# Side-chain changes in a minibinder against an Aphanomyces tRNA pseudouridine synthase

The target was a tRNA pseudouridine synthase from Aphanomyces, a member of the enzyme family that converts uridine in RNA to pseudouridine. The site consisted mainly of β-strands and neighboring loops, with a mixture of nonpolar, polar and charged side chains.

Target sequence: MATTSPAPAEPAADDGRPRKRNKRDKSYGSYLPLGSALRTYCATVSYDGSGFIGFQLQDLQDANKSNGAAAARTVQRVLEDALKRTTGETIRLRFASRTDKGVHAVGQVIAFASAVAIDDDSNDDTSVFLRAINNRLPDDVVITAMTRRVPADFEPRRQNKAKCYIYRLRHGATRLPLQRHQVWQMAKPLNVDAMVEAAGFLQSDEAQDFRMFTPSKALDEATSTWCTVTKVHLHTDADQILHVQVVGNRFLYKMVRTIVGVLVDVGLGKLTPQQVRDMVTHPTDRTLVAGAPPHGLVLQWIQLKECFEQS

Starting binder sequence: MLLMIHVLPREVDGRSVLYRYIAERDADGRITVEIRADDEGRFRFVERRRVADVDEARALIDS

Folding the sequences together gives this model.
Amino acid sequence: MATTSPAPAEPAADDGRPRKRNKRDKSYGSYLPLGSALRTYCATVSYDGSGFIGFQLQDLQDANKSNGAAAARTVQRVLEDALKRTTGETIRLRFASRTDKGVHAVGQVIAFASAVAIDDDSNDDTSVFLRAINNRLPDDVVITAMTRRVPADFEPRRQNKAKCYIYRLRHGATRLPLQRHQVWQMAKPLNVDAMVEAAGFLQSDEAQDFRMFTPSKALDEATSTWCTVTKVHLHTDADQILHVQVVGNRFLYKMVRTIVGVLVDVGLGKLTPQQVRDMVTHPTDRTLVAGAPPHGLVLQWIQLKECFEQS
Amino acid sequence: MLLMIHVLPREVDGRSVLYRYIAERDADGRITVEIRADDEGRFRFVERRRVADVDEARALIDS
Repeated sequence: MATTSPAPAEPAADDGRPRKRNKRDKSYGSYLPLGSALRTYCATVSYDGSGFIGFQLQDLQDANKSNGAAAARTVQRVLEDALKRTTGETIRLRFASRTDKGVHAVGQVIAFASAVAIDDDSNDDTSVFLRAINNRLPDDVVITAMTRRVPADFEPRRQNKAKCYIYRLRHGATRLPLQRHQVWQMAKPLNVDAMVEAAGFLQSDEAQDFRMFTPSKALDEATSTWCTVTKVHLHTDADQILHVQVVGNRFLYKMVRTIVGVLVDVGLGKLTPQQVRDMVTHPTDRTLVAGAPPHGLVLQWIQLKECFEQS
Repeated sequence: MLLMIHVLPREVDGRSVLYRYIAERDADGRITVEIRADDEGRFRFVERRRVADVDEARALIDS
């Protein structure tokens, strides 16, 4: 017979205060102090996208499709639920970049307003608040840093100056099961030198027309297809993982995955580097090359705009 | 003004330690990178360095 500690038992104290109560934390965040004013918090979030249908909340109809068997999860919902359980507040967070189903992040940037006031503002010590939120997050999401050193009207989506994605792939080798969720693996070897040449045509300090690197149905009249992709860099690490680093000021829907898919087609000999150059210098309405699978893609970091910069 | 906040692992004495970098432009127009290291779930101060521009801040973070 298991003997439980009598956590609800009244203490023997004469003053009526509980003594020797079970210190099991019912909800750590329920006891965080709330001030009278909202403060803007900025945080970095890391997540394994494998268990999610994407970052952004889905509409009500899509959410209902998953009822009954396994609830569809979004990273935003998980974070907002943890914030609610931590602070008692209903918080709608804002974020810098939407990531698609299965895409990972090391450095997603979010912002939210909360009345929590537990740190000395001059030291920006958010560690207690950050730890309380993380205690309410599942194993596949974590807040890695948090700061109040942002303007009250901080809006991460509008203040994105540059983003870096890294795509990981492994080629010409037997697949490794422990990498199946974060590396695109293929048995055929890739001609990396040809891929490097093609990457050079996609990389520019000037804007180029990337309309061929997004599904045509995602385009509308109001959406510019001109993007500045300042880096497309290929590097093979000691574990023989080929990293494709892509840095740009903005990206169209599925654009980075399509860049990687095009580079892989070059590596397979299905496209020449010159054909890739033509895709940005003389784009057509041709059918989009199949994008790389999402599980190889990581949102690595976001650089924010300055208050005085002209965007 | 916040320019960048990034967390990534670094090898220190054979151990992988998470480092937090916060890059900001201060009131006099210089860019400062604050560096902290994870210490049992808290980011302990390591260094604050002035850099000339955003490219130097990025290079410091990527080093």

All structures and effects on binding were computed, and none was measured experimentally. The 63-residue starting minibinder, which could not be placed reliably on the target, served as the first baseline. Each variant was made from the baseline, meaning the best design up to that point.

## 1. p.Arg20Ile/p.Glu34Lys

The changes p.Arg20Ile/p.Glu34Lys, in binder strands 2 and 3, were predicted to impair binding and were discarded. They removed one charge and reversed another, but neither design had a dependable placement, so no contacts could explain the result.

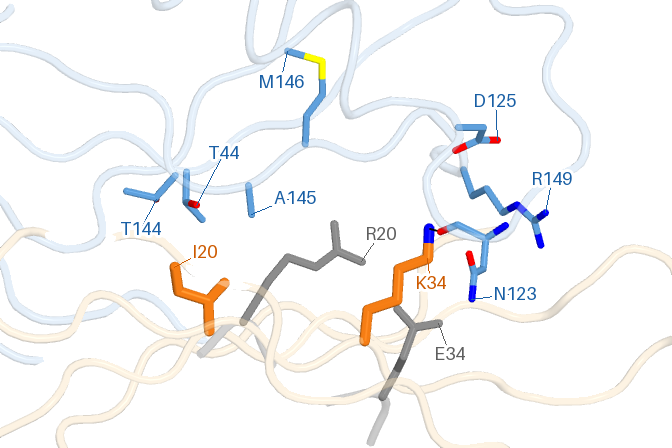
The p.Arg20Ile/p.Glu34Lys changes, with old side chains gray, new ones orange and target residues, including Ala145 and Arg149, blue. The close-ups each come from a single predicted structure, whose polar contacts are dashed; a bond that most other predictions lack is treated as absent in the text.

## 2. p.Ile22Gln/p.Asp62Glu

The calculation strongly favored p.Ile22Gln/p.Asp62Glu, which became the baseline. A defined complex emerged, in which Gln22 on binder strand 2 lay against target Thr147 and formed a hydrogen bond that an isoleucine side chain cannot make. In the binder's helix, Glu62 hydrogen-bonded to target Gln245 and Trp301 and rested on the latter, perhaps because glutamate reaches farther than aspartate. Neither change could be credited alone.

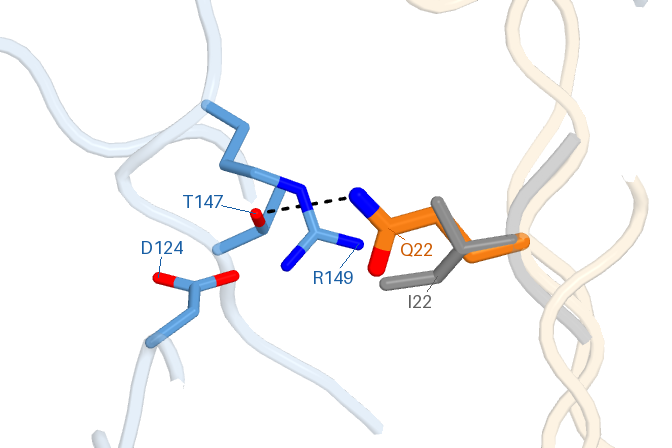
The p.Ile22Gln change with target Asp124, Thr147 and Arg149.

## 3. p.Arg20Lys/p.Gln22Ile

The strand 2 pair p.Arg20Lys/p.Gln22Ile was strongly disfavored by the calculation and left no reliable complex. Binder Arg20 had contacted target Ala145 and hydrogen-bonded to the backbone of target Met146. Lysine kept the charge but lacked the branched guanidinium group, while isoleucine gave up the amide that had bonded to target Thr147. Either loss may have mattered.

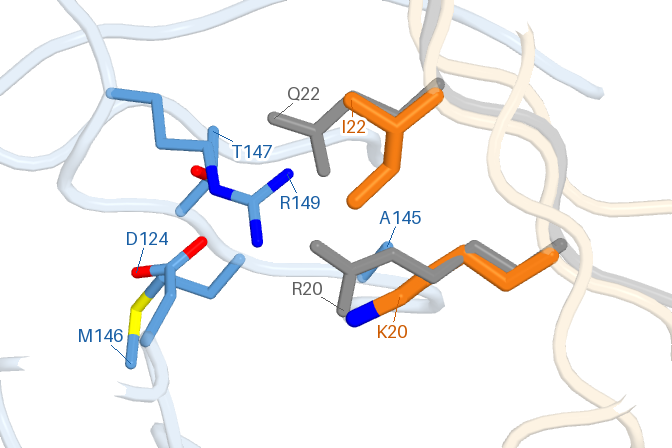
The p.Arg20Lys/p.Gln22Ile changes with target Ala145, Met146 and Thr147.

## 4. p.His6Tyr/p.Gly41Tyr

Predicted binding fell sharply with p.His6Tyr/p.Gly41Tyr, and the binder's position became uncertain. His6 on binder strand 1 had leaned on target Trp301, and the backbone of binder Gly41 had hydrogen-bonded to target Arg131. Tyrosine may have crowded the first position or restricted the loop that held the second.

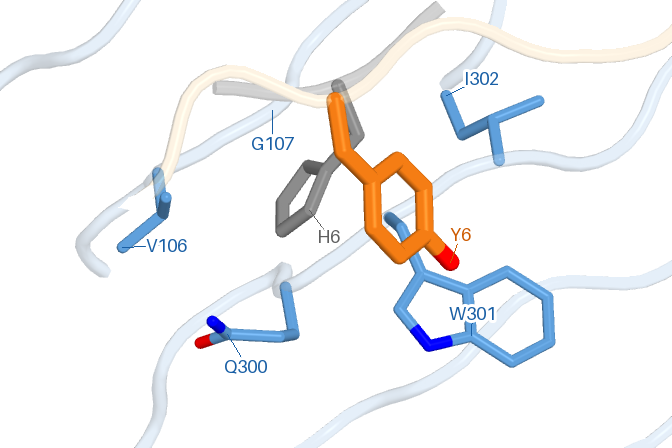
The p.His6Tyr change laid onto the baseline pose, with target Gln300, Trp301 and Ile302.

## 5. p.Glu62Ser

The single helix change p.Glu62Ser was predicted to impair binding and was not kept. Serine still touched target Trp301 but was probably too short to keep the hydrogen bonds to that residue and to target Gln245. Binder Arg42 also lost a hydrogen bond to target Ser127.

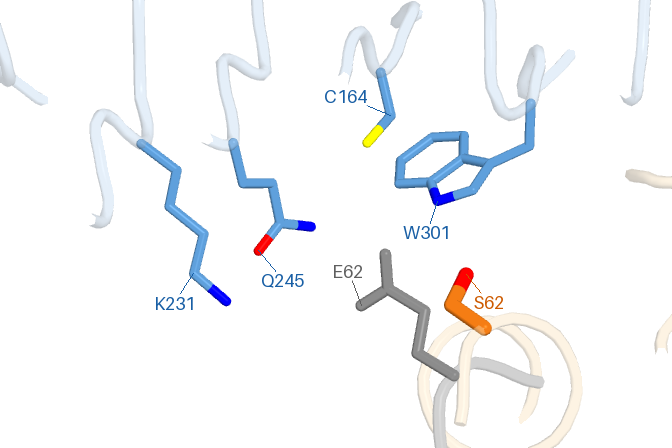
The p.Glu62Ser change with target Lys231, Gln245 and Trp301.

## 6. p.Ile5Phe/p.Glu62Gln

The calculation heavily disfavored p.Ile5Phe/p.Glu62Gln and found no trustworthy arrangement. Ile5 on binder strand 1 had sat against target Thr44, Ala145 and Thr147. Phenylalanine added bulk there, while glutamine removed the charge and altered the hydrogen-bonding pattern at binder position 62. The two effects could not be separated.

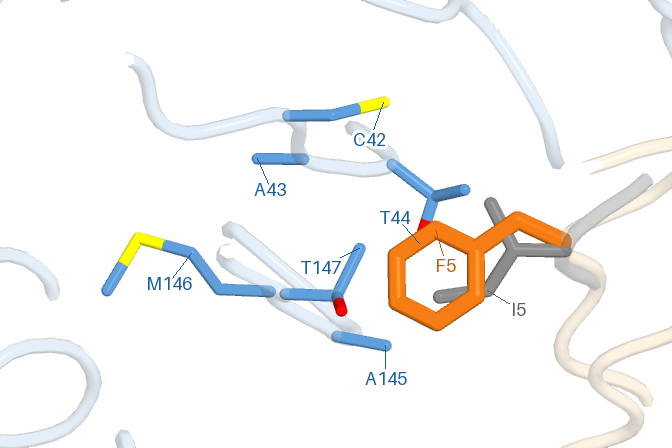
The p.Ile5Phe change with target Thr44, Ala145 and Thr147.

## 7. p.Ile5Thr/p.Arg58Gln

The variant p.Ile5Thr/p.Arg58Gln was predicted to impair binding severely and could not be positioned with confidence. Arg58 in the binder's helix had lain against target Trp301 and hydrogen-bonded to target Gln303. Glutamine shortened that side chain, and threonine offered less nonpolar surface at binder position 5, so packing may have suffered in both places.

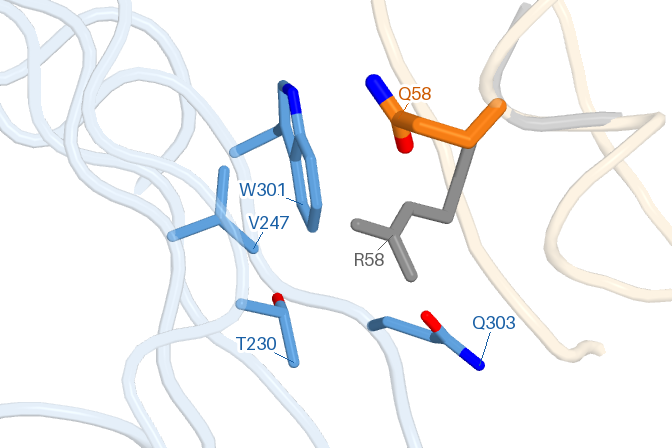
The p.Arg58Gln change laid onto the baseline pose, with target Trp301 and Gln303.

## 8. p.Ile5Phe/p.Arg58Met

The combination p.Ile5Phe/p.Arg58Met was disfavored by the calculation, and the baseline stood. Binder Phe5 added target Cys42, Ala43 and Met146 to isoleucine's contacts, while binder Met58 touched target Trp301 and Gln303 without arginine's hydrogen bond.

The binder also shifted. Its Leu8 and Ile61 met target Gln300 and Trp301, respectively, and its Glu62 gained a salt bridge to target Lys231. However, its Met4 left target Trp301, and its Leu3 and Arg20 lost their hydrogen bonds to the target backbone at Leu304 and Met146. The added contacts apparently did not compensate.

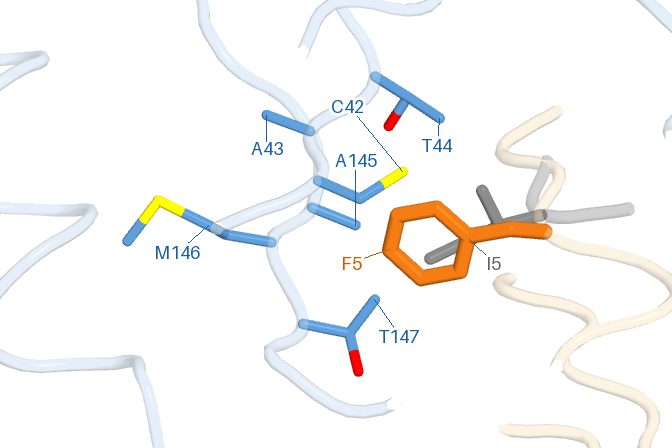
The p.Ile5Phe change with target Cys42, Ala43, Thr44 and Met146.

## 9. p.Arg20Phe/p.Phe43Gly

A large impairment of binding was predicted for p.Arg20Phe/p.Phe43Gly, which had no settled placement. A phenyl ring could not replace the hydrogen bond from binder Arg20 to target Met146. Phe43 on binder strand 4 had only grazed target Thr144, but a flexible glycine there may have weakened the binder's own sheet.

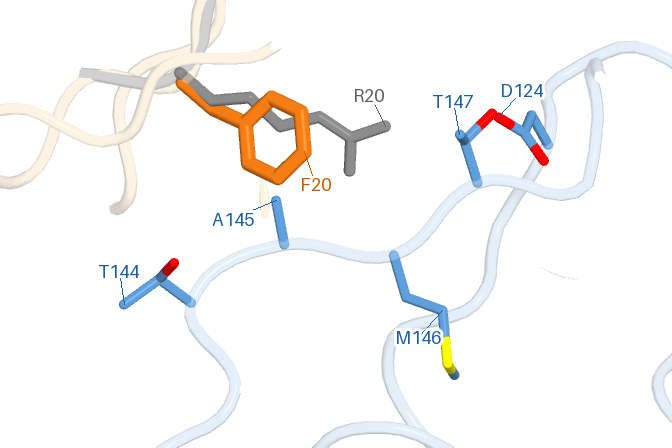
The p.Arg20Phe change laid onto the baseline pose, with target Ala145 and Met146.

## 10. p.Glu24Asp/p.Glu62Val

The calculation strongly disfavored p.Glu24Asp/p.Glu62Val, leaving the complex unresolved. Glu24 on binder strand 2 had formed a salt bridge with target Arg149, which the shorter aspartate may have struggled to reach. Valine, meanwhile, could not supply the side-chain hydrogen bonds of binder Glu62.

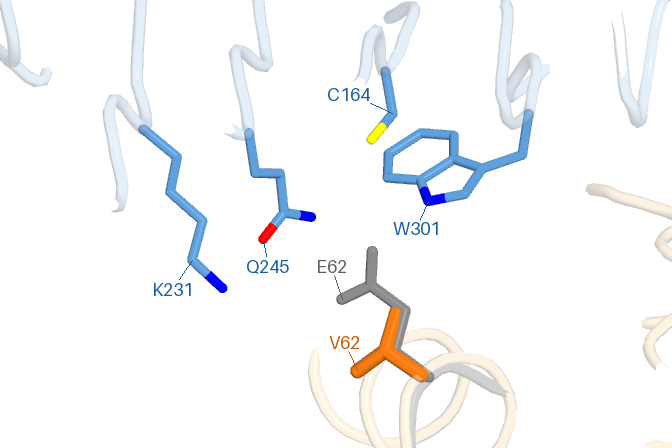
The p.Glu62Val change laid onto the baseline pose, with target Gln245 and Trp301.

## 11. p.Ile5Leu/p.Arg58Leu

The pair p.Ile5Leu/p.Arg58Leu was predicted to improve binding and replaced variant 2 as the baseline. Binder Leu5 stayed on target Thr44 and Ala145 but exchanged Thr147 for Met146. Binder Leu58 kept the contact with target Trp301 without the hydrogen bond to Gln303. Elsewhere, binder Gln22 gained a hydrogen bond to target Arg149, and binder Val54 parted from target Gln303. Leucine plausibly suited both surfaces by providing nonpolar contact with moderate bulk, although neither change was tested alone.

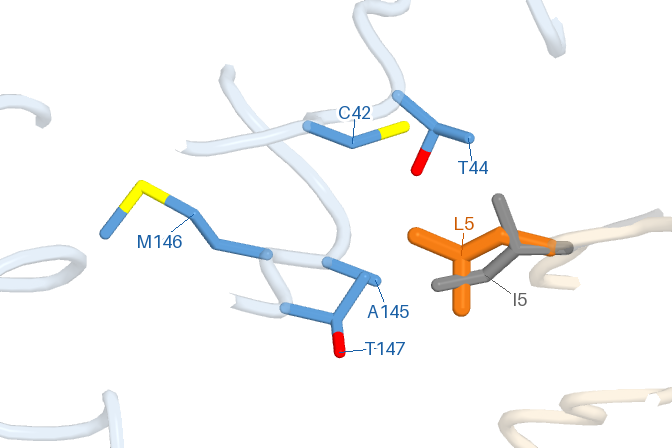
The p.Ile5Leu change with target Thr44, Ala145, Met146 and Thr147.

## 12. p.Met4Trp/p.Arg42Asp

With p.Met4Trp/p.Arg42Asp, predicted binding was greatly impaired and no clear interface remained. Met4 on binder strand 1 had contacted target Trp301, and Arg42 on binder strand 4 had contacted target Ser127. Tryptophan may have been too large, or aspartate may have been repelled by the acidic target loop containing Asp124 and Asp125.

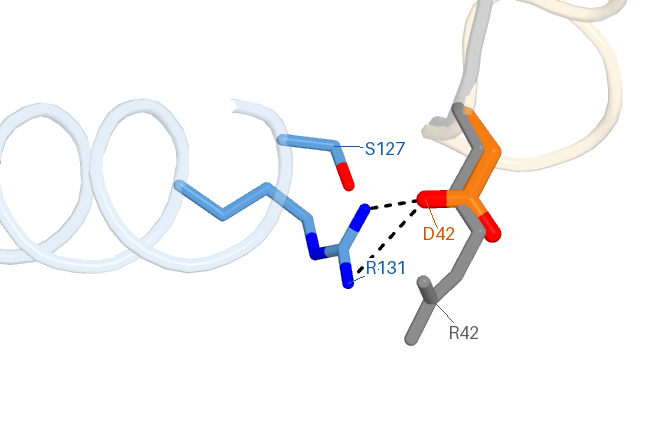
The p.Arg42Asp change with target Ser127 and Arg131.

## 13. p.Leu3Tyr

On its own, p.Leu3Tyr was strongly disfavored by the calculation, which could no longer place the binder reliably. Leu3 on binder strand 1 had touched target Glu306 and shared a main-chain hydrogen bond with target Leu304. Tyrosine has the same backbone groups, so its larger ring may instead have kept the strands from aligning.

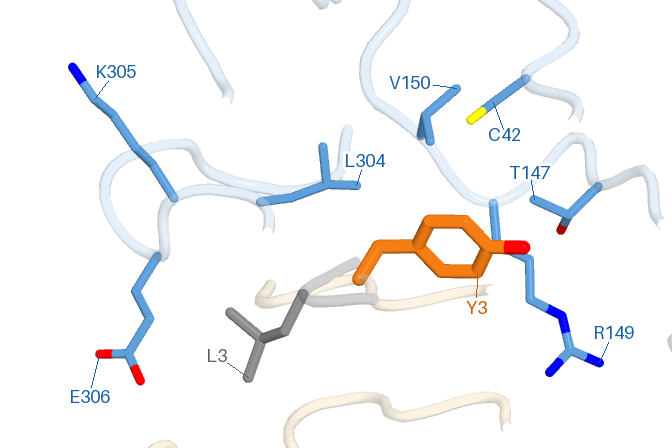
The p.Leu3Tyr change with target Val150, Leu304 and Glu306.

## 14. p.Glu24Gln/p.Glu62Tyr

The changes p.Glu24Gln/p.Glu62Tyr were predicted to impair binding and were dropped. The binder's neutral Gln24 lost the salt bridge and merely brushed target Arg149, which also lost its hydrogen bond to binder Gln22. Binder Tyr62 still lay on target Trp301 but bonded to neither it nor Gln245, suggesting again that packing was no substitute for these polar contacts.

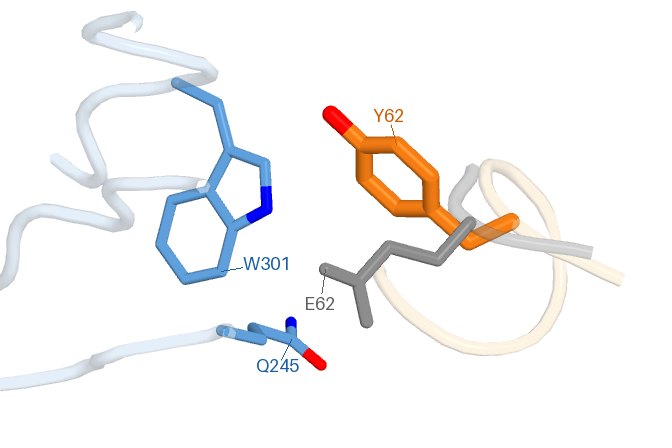
The p.Glu62Tyr change with target Gln245 and Trp301.

## 15. p.Leu5Val

The calculation heavily disfavored p.Leu5Val and gave no dependable complex. Valine, shorter than leucine and branched nearer the backbone, probably could not span the target surface of Thr44, Ala145 and Met146. Nonpolar character alone thus seemed insufficient at this strand 1 position.

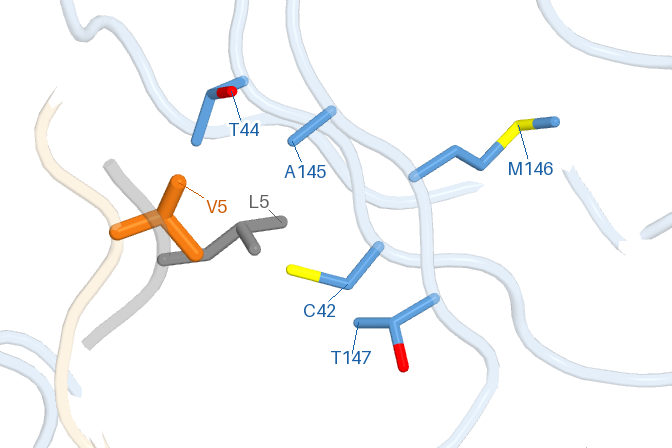
The p.Leu5Val change with target Thr44, Ala145 and Met146.

## 16. p.Met4Leu

The strand 1 change p.Met4Leu was predicted to improve binding and was retained. Whereas methionine had rested on target Trp301, leucine made only marginal contact with target Ile302. The gains lay in the binder's helix, where Val54 regained target Gln303, Ile61 met target Trp301, and Glu62 formed a salt bridge with target Lys231. Binder Leu5 lost its contact with target Met146. The shorter side chain may have allowed the helix to settle more closely.

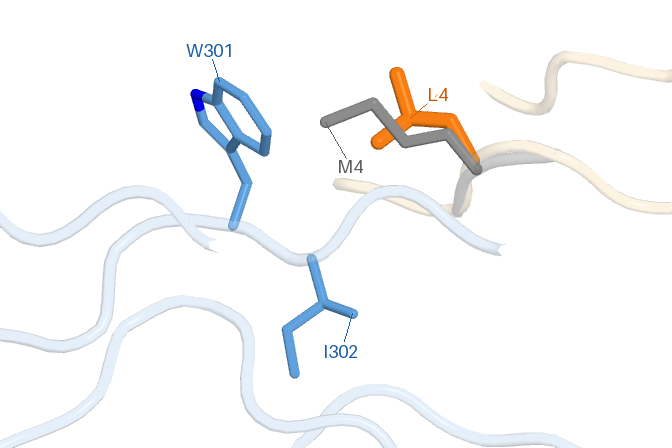
The p.Met4Leu change with target Trp301 and Ile302.

## The resulting design and the target's preferences

Variant 16 was the best design overall. It carried p.Met4Leu/p.Ile5Leu/p.Ile22Gln/p.Arg58Leu/p.Asp62Glu, had a confidently modelled interface and was predicted to bind far better than the starting design.

Final binder sequence: MLLLLHVLPREVDGRSVLYRYQAERDADGRITVEIRADDEGRFRFVERRRVADVDEALALIES

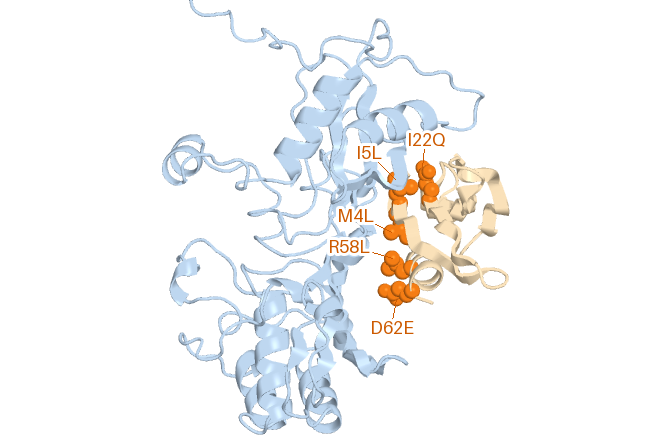
The whole final complex, with the target pale blue, the binder pale orange and side chains that differ from the start as orange spheres.

The predictions favored a binder that engaged the target through three elements. On binder strand 1, they favored medium-sized nonpolar residues: Leu3 paired with the backbone of target Leu304, Leu5 against target Thr44 and Ala145, and leucine over methionine between them. On strand 2, the favored designs carried long polar side chains, with Arg20 bonded to the backbone of target Met146, Gln22 to target Thr147 and Arg149, and Glu24 forming a salt bridge with that arginine. In the helix, they placed nonpolar Leu58 and Ile61 on target Trp301, while binder Glu62 linked target Lys231, Gln245 and Trp301.

The clearest binder residues to avoid, each disfavored as a single change, were tyrosine at position 3, valine at 5 and serine at 62. Phenylalanine at 5 and replacements of binder Arg20 or Glu24 were also disfavored, though only alongside other changes. Overall, the predictions appeared to favor closely fitting side chains and preserved hydrogen bonds to the target backbone over added bulk.